How does a nanobody hold on to a helical surface where acidic side chains sit right beside greasy ones? Hydrophobic groups favor being covered, while carboxylates are costly to pull out of water unless they find a polar partner. That is the problem posed by this site on a RelE/ParE family toxin from a type II toxin-antitoxin system in Negativicutes.

The target sequence: MPSIRQRKKYTVNITPRAEADLERLTDWWLFEKQNPSIAEKIHNSFWDKAITLQDRAQLYRIPWDTHPELADLDYHLFTFNPKFHAVMLYRIDEVINTVHIQFVCDSRENNILSEMIEEAKKTKILKL

The starting nanobody (VHH): EVQLVESGGGLVQAGGSLRLSCVASGINFDLIFMAWYRQPPGNERDWVATILNTRTLAADSVKGRFTVSRDNAKNTLYLQMNSLEPEDTATYYCWDAQRKIWGQGTLVTVSS

In silico complex, binder last:
Amino acid sequence: MPSIRQRKKYTVNITPRAEADLERLTDWWLFEKQNPSIAEKIHNSFWDKAITLQDRAQLYRIPWDTHPELADLDYHLFTFNPKFHAVMLYRIDEVINTVHIQFVCDSRENNILSEMIEEAKKTKILKL
Amino acid sequence: EVQLVESGGGLVQAGGSLRLSCVASGINFDLIFMAWYRQPPGNERDWVATILNTRTLAADSVKGRFTVSRDNAKNTLYLQMNSLEPEDTATYYCWDAQRKIWGQGTLVTVSS
Repeated sequence: MPSIRQRKKYTVNITPRAEADLERLTDWWLFEKQNPSIAEKIHNSFWDKAITLQDRAQLYRIPWDTHPELADLDYHLFTFNPKFHAVMLYRIDEVINTVHIQFVCDSRENNILSEMIEEAKKTKILKL
Repeated sequence: EVQLVESGGGLVQAGGSLRLSCVASGINFDLIFMAWYRQPPGNERDWVATILNTRTLAADSVKGRFTVSRDNAKNTLYLQMNSLEPEDTATYYCWDAQRKIWGQGTLVTVSS
């Protein structure tokens, strides 16, 4: 029987921006599409998948092939609901053993991803 | 174990008002993502209104007449129903979207 390796445990932090992003995405389904069932699925899958980052954050991919600018900024891109193209962008801070979920979007929204990349560059520059 | 219990249903004449309550019981409550549904006799369960954090949305059929609200100190979700019509007759259910649990329902009958 292969031994089960102990996984590194992280604190998961949801930034105010990521909370607002999630609300914007679920609001679109709730208000624009008037589909509370889909809004519920996106909301619930976000929280269900976010908790897995406590011990699985190192396993999800860094998007070198599709989003090299995010990869250069050390972001992981995690699709938490593939059916609705819902993704979260997070970084691992190994000094304080914390995962920061920084952004949430629909992966098809290229203008939103570009905005998020520019904001991420500002955050990295100011980080000490 | 989490339970939802609706109350406040009953018989009311058209044009009247009712306030439904949904009390959540169990350990470690917040009522972040909650909804009201209704099931008219012989029909499927229909969405009525949703509250997510501080924001609310009601179905077009009840917009302006029904208001959802929440009191986290009492672990209670409310549905204020005004200007009731016979078409509002249904069993009303509370739904906790995060925990995926339904209440048992409370019957509202609106007479002409």

Numbering runs sequentially along each chain and follows no antibody scheme. All structures and outcomes here are computed, and none has been tested by experiment.

At the start, the binder's CDR2 covers target L30 and F31 with L57, touches L30 with T50, and pairs R55 with target D27. In CDR1, F33 lies against target A39, E40 and H43, while framework W47 meets target P36. From CDR3, W95 and A97 contact target E40, and the A97 backbone hydrogen-bonds to target N44. Each variant is compared with the parent sequence, meaning the best design up to that point.

## Histidine at 55

What does R55H do in CDR2? Predicted affinity decreases. Arginine forms a salt bridge with target D27, and with histidine the nanobody has no reliable docked position. A shorter, mostly neutral side chain is probably a poor substitute near this acid.

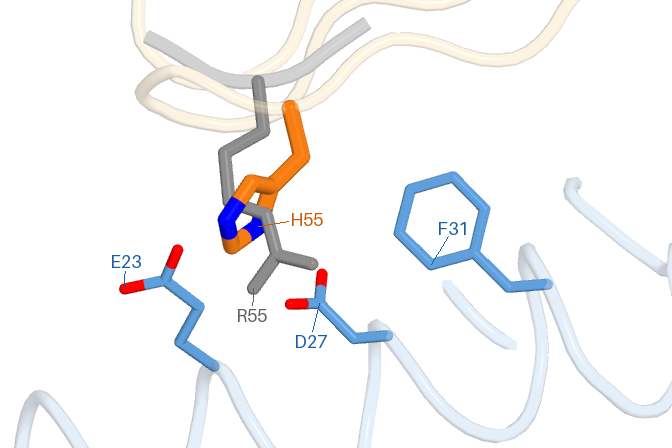
R55H near target E23, D27 and F31, with the old side chain in gray, the new one in orange and target residues in blue. In every panel, a dashed line is a polar contact in that particular model; the text follows the consensus of the predictions, so the two can differ.

## Two swaps in CDR3

How do A97V and K100R fare together? The variant ranks higher and becomes the parent sequence. Valine keeps alanine's contacts with target E40 and N44. Where lysine only grazes N44, arginine rests against it and forms a salt bridge with target D48. Binder L52 also gains target L30, and L57 gains Q34, though W95 stops packing against E40. The new charge pair is a plausible cause, but the swaps arrive together and neither can claim the credit.

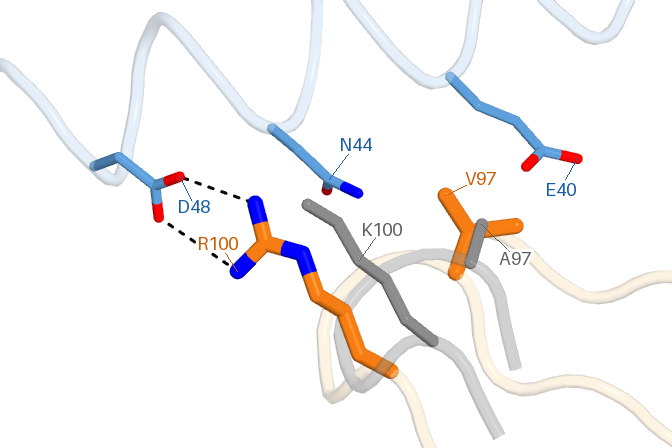
A97V and K100R with target E40, N44 and D48.

## Tryptophan at 33

What comes of F33W in CDR1? Predicted affinity is essentially unchanged, so phenylalanine stays. The larger ring keeps target A39, E40 and H43 and extends to L30, but the extra coverage brings no clear benefit here.

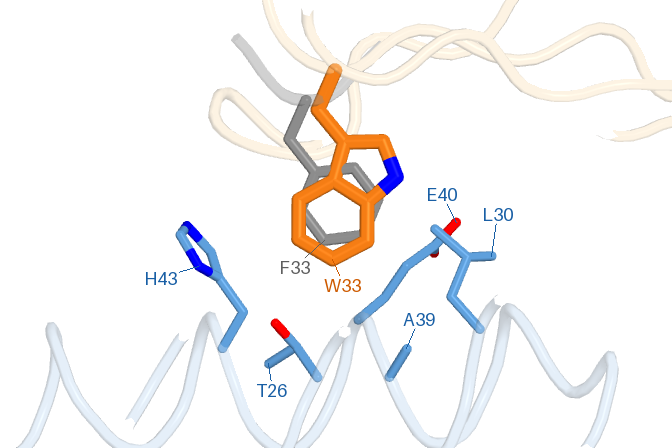
F33W with target T26, L30, A39, E40 and H43.

## Arginine at 52

How does the CDR2 swap L52R compare? It scores above the parent sequence and is carried forward. Leucine touches only target L30. Arginine lies along E23, T26, L30 and F31, hydrogen-bonds to T26 and forms a salt bridge with D27, although binder Y37 loses a hydrogen bond to target E40. Arginine seems suited to this mixed patch, with a hydrocarbon stem for the greasy part and a charged tip for the acid.

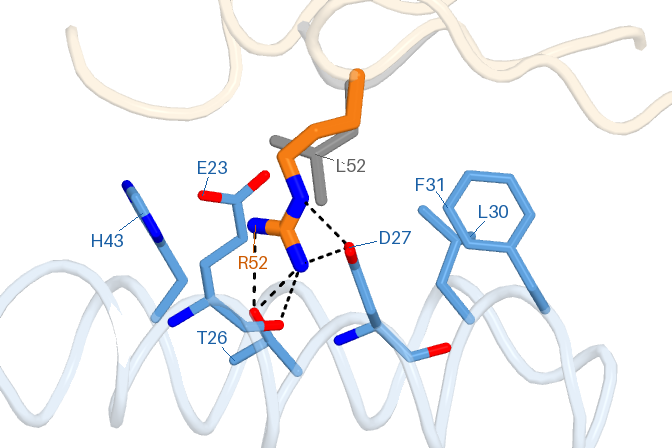
L52R with target E23, T26, D27, L30, F31 and H43.

## Tyrosine at 100

What happens with R100Y in CDR3? Predicted affinity decreases sharply. Tyrosine still lies against target N44, but the salt bridge to D48 becomes a neutral hydrogen bond, and the binder's V97 backbone lets go of N44. Reaching the acid is apparently not enough without arginine's charge or flexibility.

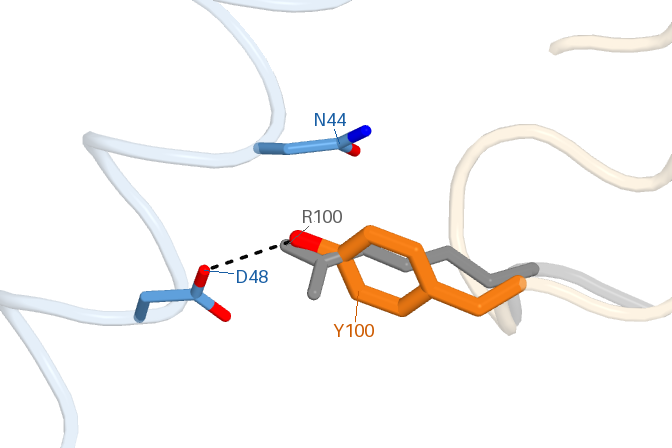
R100Y with target N44 and D48.

## Leucine at 33, asparagine at 100

Where do F33L and R100N leave the design? It ranks far lower, with no dependable model of the complex. The swaps remove both the ring that now covers target L30, A39, E40 and H43 and the charge that pairs with D48. Either loss could contribute.

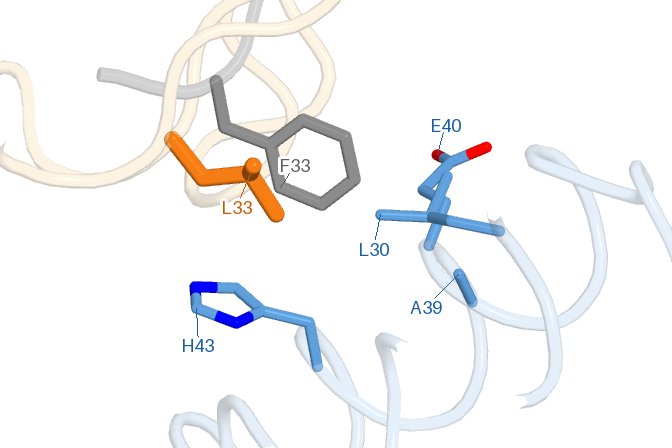
F33L, one of the two swaps, with target L30, A39, E40 and H43.

## Isoleucine at 55

What is the effect of R55I? The variant scores far below the parent sequence. By now binder R55 rests on target F31, and R52 holds D27. A hydrophobic replacement might seem compatible with F31, yet no convincing binding pose emerges, suggesting that arginine supplies more than packing.

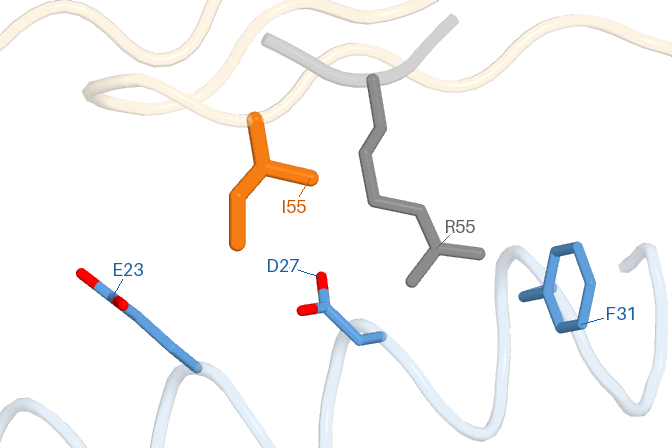
R55I with target E23, D27 and F31.

## Tryptophan at 52

How does R52W fare? It ranks about level, and arginine is retained. Tryptophan keeps packing against target E23, T26 and L30, exchanges F31 for H43, and hydrogen-bonds to D27 in place of the salt bridge. The T26 hydrogen bond goes, as does binder F33's contact with L30. A broad ring with a hydrogen-bond donor may compensate for the missing charge.

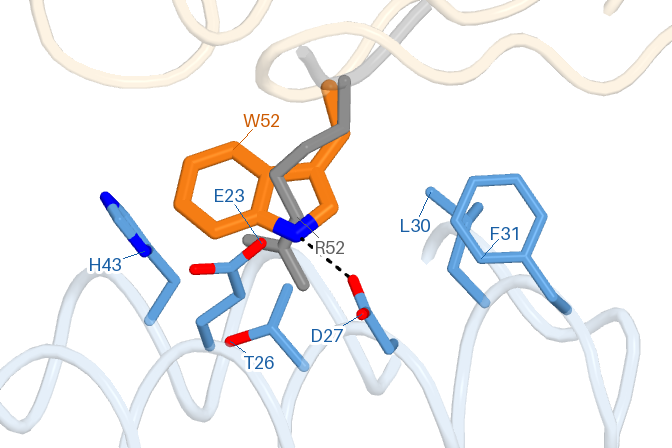
R52W with target E23, T26, D27, L30, F31 and H43.

## Tryptophan at 33, with R52 present

What does F33W do in the current background? Predicted affinity increases, and this variant becomes the parent sequence. Both rings touch target L30, A39, E40 and H43. Elsewhere, binder R100 gains a hydrogen bond to target N44 as the V97 backbone loses one. These contacts do not clearly explain the gain, but the same swap was neutral before L52R, so its value appears to depend on its neighbors.

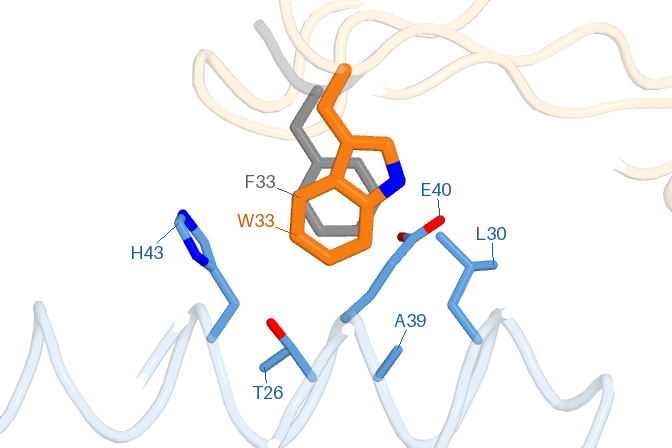
F33W in the R52 background, with target T26, L30, A39, E40 and H43.

## Isoleucine at 52

And R52I? It ranks much lower. Isoleucine reaches only target L30, giving up arginine's contacts with E23, T26, D27 and F31. Binder W33 and T50 lose L30, and N53 loses its hydrogen bond to E23. A new salt bridge from binder R55 to E23 and the restored V97 backbone bond to N44 evidently cannot make up the difference.

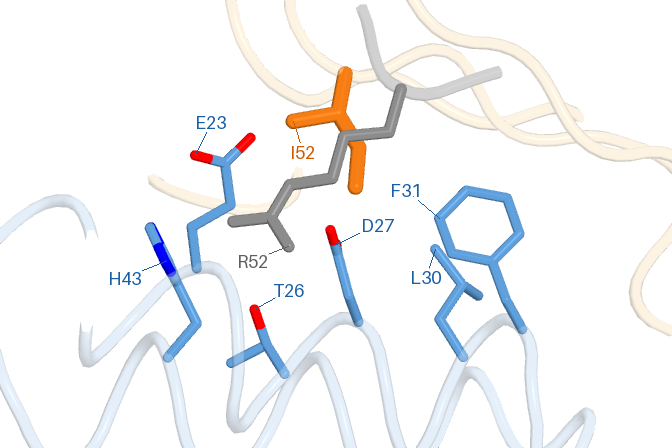
R52I with target E23, T26, D27, L30, F31 and H43.

## Aspartate at 50, leucine at 97

What follows from T50D in CDR2 with V97L in CDR3? Predicted affinity decreases. Position 50 still touches target L30 and position 97 still touches E40, but binder W33 loses E40. Aspartate beside a hydrophobic residue could be costly, or leucine could crowd its surroundings; the pair cannot tell us which.

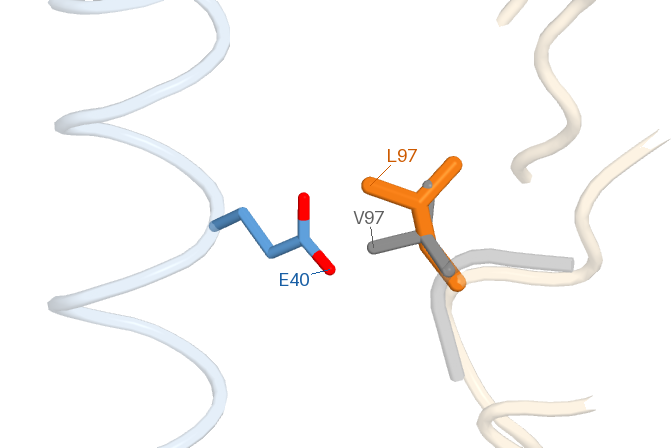
V97L, one of the two swaps, with target E40.

## Asparagine at 100

What does R100N do alone? The variant scores below the parent sequence. Arginine engages target N44 and D48, whereas asparagine makes no consistent contact, probably because it is short and uncharged. Binder L57 also loses target F31, V97 loses E40, and W95 trades its E40 hydrogen bond for packing, while W33 picks up T26.

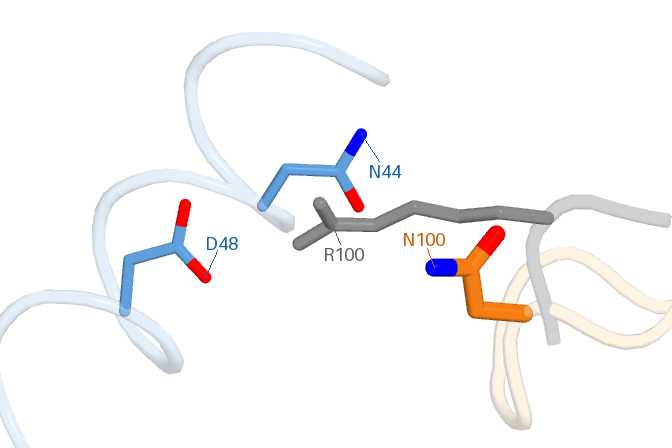
R100N with target N44 and D48.

## Glutamine at 52, glutamate at 98

How do R52Q and the CDR3 swap Q98E perform together? The design ranks far lower. Glutamate packs against and hydrogen-bonds to target H43, which the original Q98 hardly reaches. Glutamine at 52, however, keeps only L30, and hydrogen bonds from binder N53 to E23 and R100 to N44 disappear. The retreat from D27 resembles that of R52I, though an added negative charge near an acidic surface may also hurt.

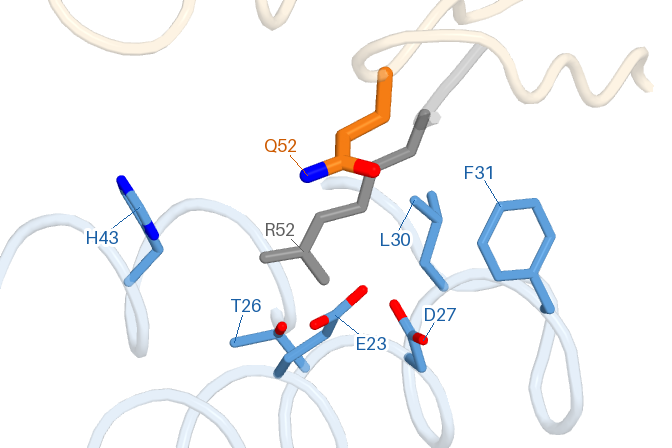
R52Q, one of the two swaps, with target E23, T26, D27, L30, F31 and H43.

## Lysine at 52

What about R52K? Predicted affinity holds roughly steady, and the parent sequence keeps arginine. Lysine preserves the salt bridge with target D27 and the packing against L30 and F31. It gives up E23 and T26, while binder W33 gains T26. A long stem with a positive tip seems to supply most of what matters here.

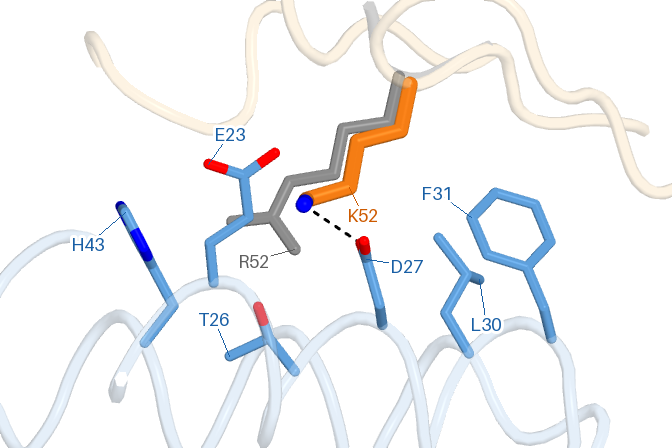
R52K with target E23, T26, D27, L30, F31 and H43.

## Valine at 52

Where does R52V land? It scores far below the parent sequence. Valine merely brushes target L30 and leaves arginine's other partners behind. Binder W33 shifts from L30 to T26, and N53 and R100 lose their hydrogen bonds to E23 and N44. As with isoleucine, R55 pairs with E23 and the V97 backbone regains N44, but a short nonpolar side chain seems unable to serve this patch.

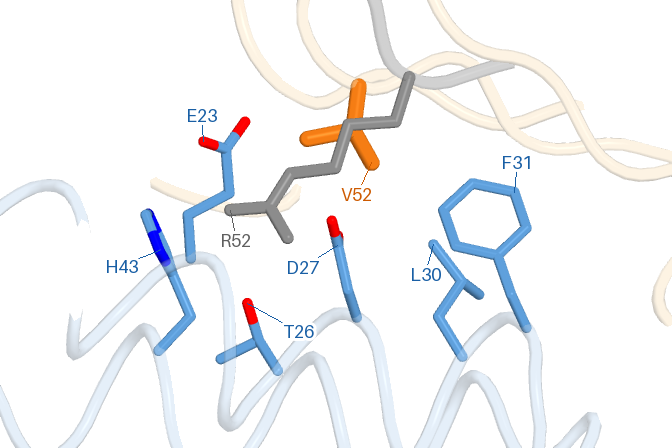
R52V with target E23, T26, D27, L30, F31 and H43.

## Lysine at 33, isoleucine at 100

What is the result of W33K with R100I? Predicted affinity decreases steeply, and no trustworthy pose remains. A flexible charged chain replaces the ring over target L30, A39, E40 and H43, while a nonpolar one replaces the partner of N44 and D48. Both look like chemical mismatches, but their effects cannot be separated.

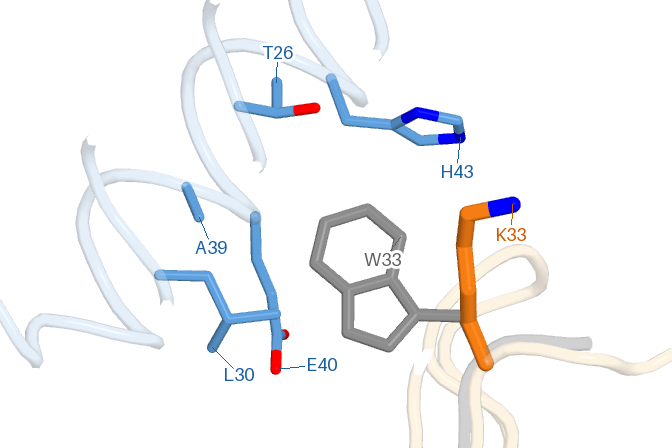
W33K laid onto the earlier design's pose, with target T26, L30, A39, E40 and H43.

## Leucine at 52, alanine at 97

What if R52L and V97A restore two starting residues? The variant ranks far lower and does not settle into a credible complex. Leucine cannot replace arginine's polar bonds to target T26 and D27, and alanine offers less surface to E40. Both residues docked in the starting design, so context probably matters too.

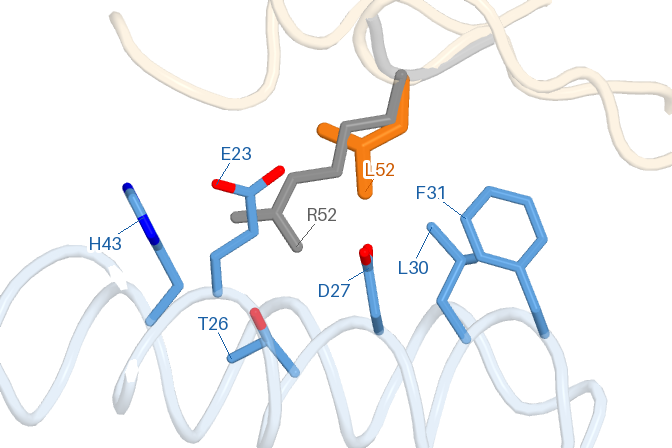
R52L laid onto the earlier design's pose, with target E23, T26, D27, L30, F31 and H43.

## Tryptophan at 55

How does R55W compare? Predicted affinity decreases markedly. Tryptophan rests on target F31 just as arginine does, so the contacts leave the drop unexplained. Every replacement tried here removes a full positive charge, which may matter near target E23 and D27 even without a steady salt bridge.

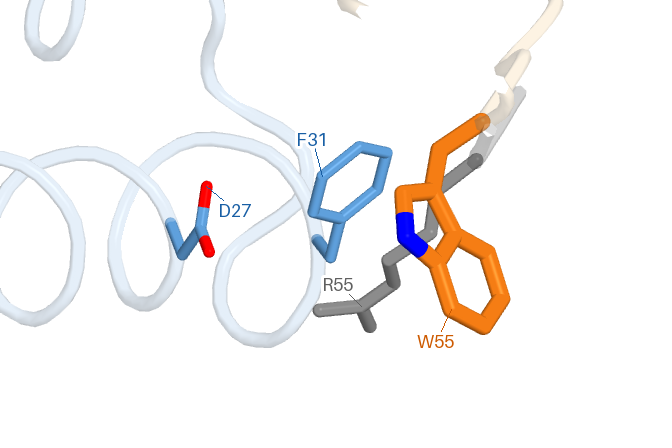
R55W with target D27 and F31.

## Histidine at 52

What does R52H bring? It scores below the parent sequence. Histidine keeps target L30 and F31 and hydrogen-bonds to D27, but loses the salt bridge, E23 and T26. It gives up less than isoleucine or valine, perhaps because it still reaches the acid, yet it lacks both lysine's dependable charge and tryptophan's breadth.

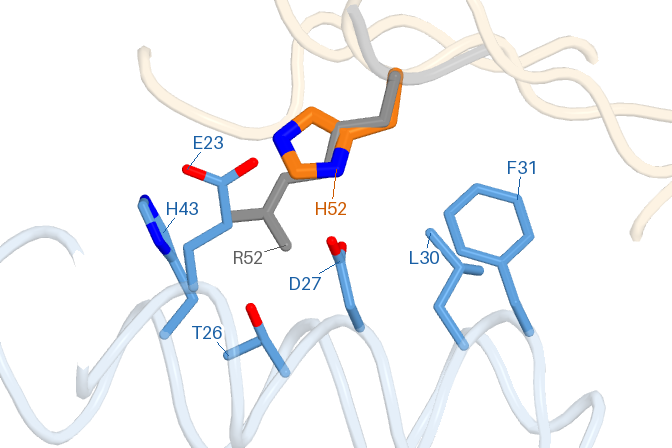
R52H with target E23, T26, D27, L30, F31 and H43.

## What this target wants

The best design carries F33W, L52R, A97V and K100R. It ranks far higher than the starting nanobody, and its predicted interface is moderately confident.

Its sequence: EVQLVESGGGLVQAGGSLRLSCVASGINFDLIWMAWYRQPPGNERDWVATIRNTRTLAADSVKGRFTVSRDNAKNTLYLQMNSLEPEDTATYYCWDVQRRIWGQGTLVTVSS

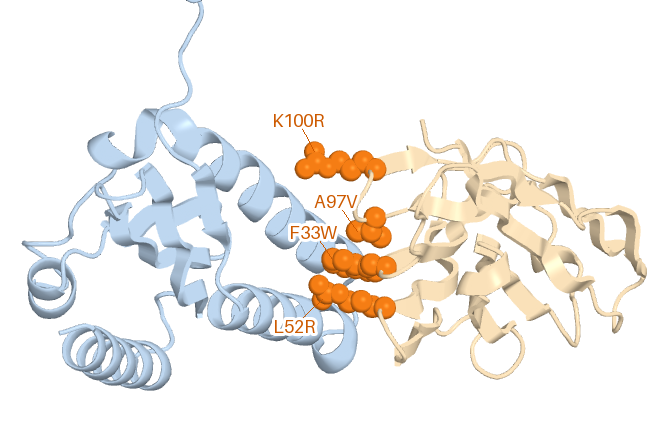
The whole final complex, with the target in pale blue, the binder in pale orange and side chains that differ from the start as orange spheres.

The predictions favor an aromatic center flanked by long, positive side chains. At binder position 33, a ring covers target L30, A39, E40 and H43, with tryptophan preferred once R52 is present. Position 52 does best with a side chain that both covers L30 and bonds to D27: arginine does this, and lysine and tryptophan rank about level with it. Position 100 favors arginine for target N44 and D48, and position 55 favors arginine over everything tried, although its visible contact is with F31.

Around these, binder T50 and L57 cover the L30 patch, W47 meets target P36, N53 hydrogen-bonds to E23, and W95 and V97 engage E40. None was changed on its own, so their individual importance is uncertain.

The predictions argue against short or purely nonpolar side chains at 52 and against removing the charge at 55 or 100. Variants that drop the ring at 33 or add an acid at 50 or 98 also rank lower, though each includes a second swap. Overall, the favored designs cover this target's hydrophobic patch while giving the acids beside it a partner, usually a positive one.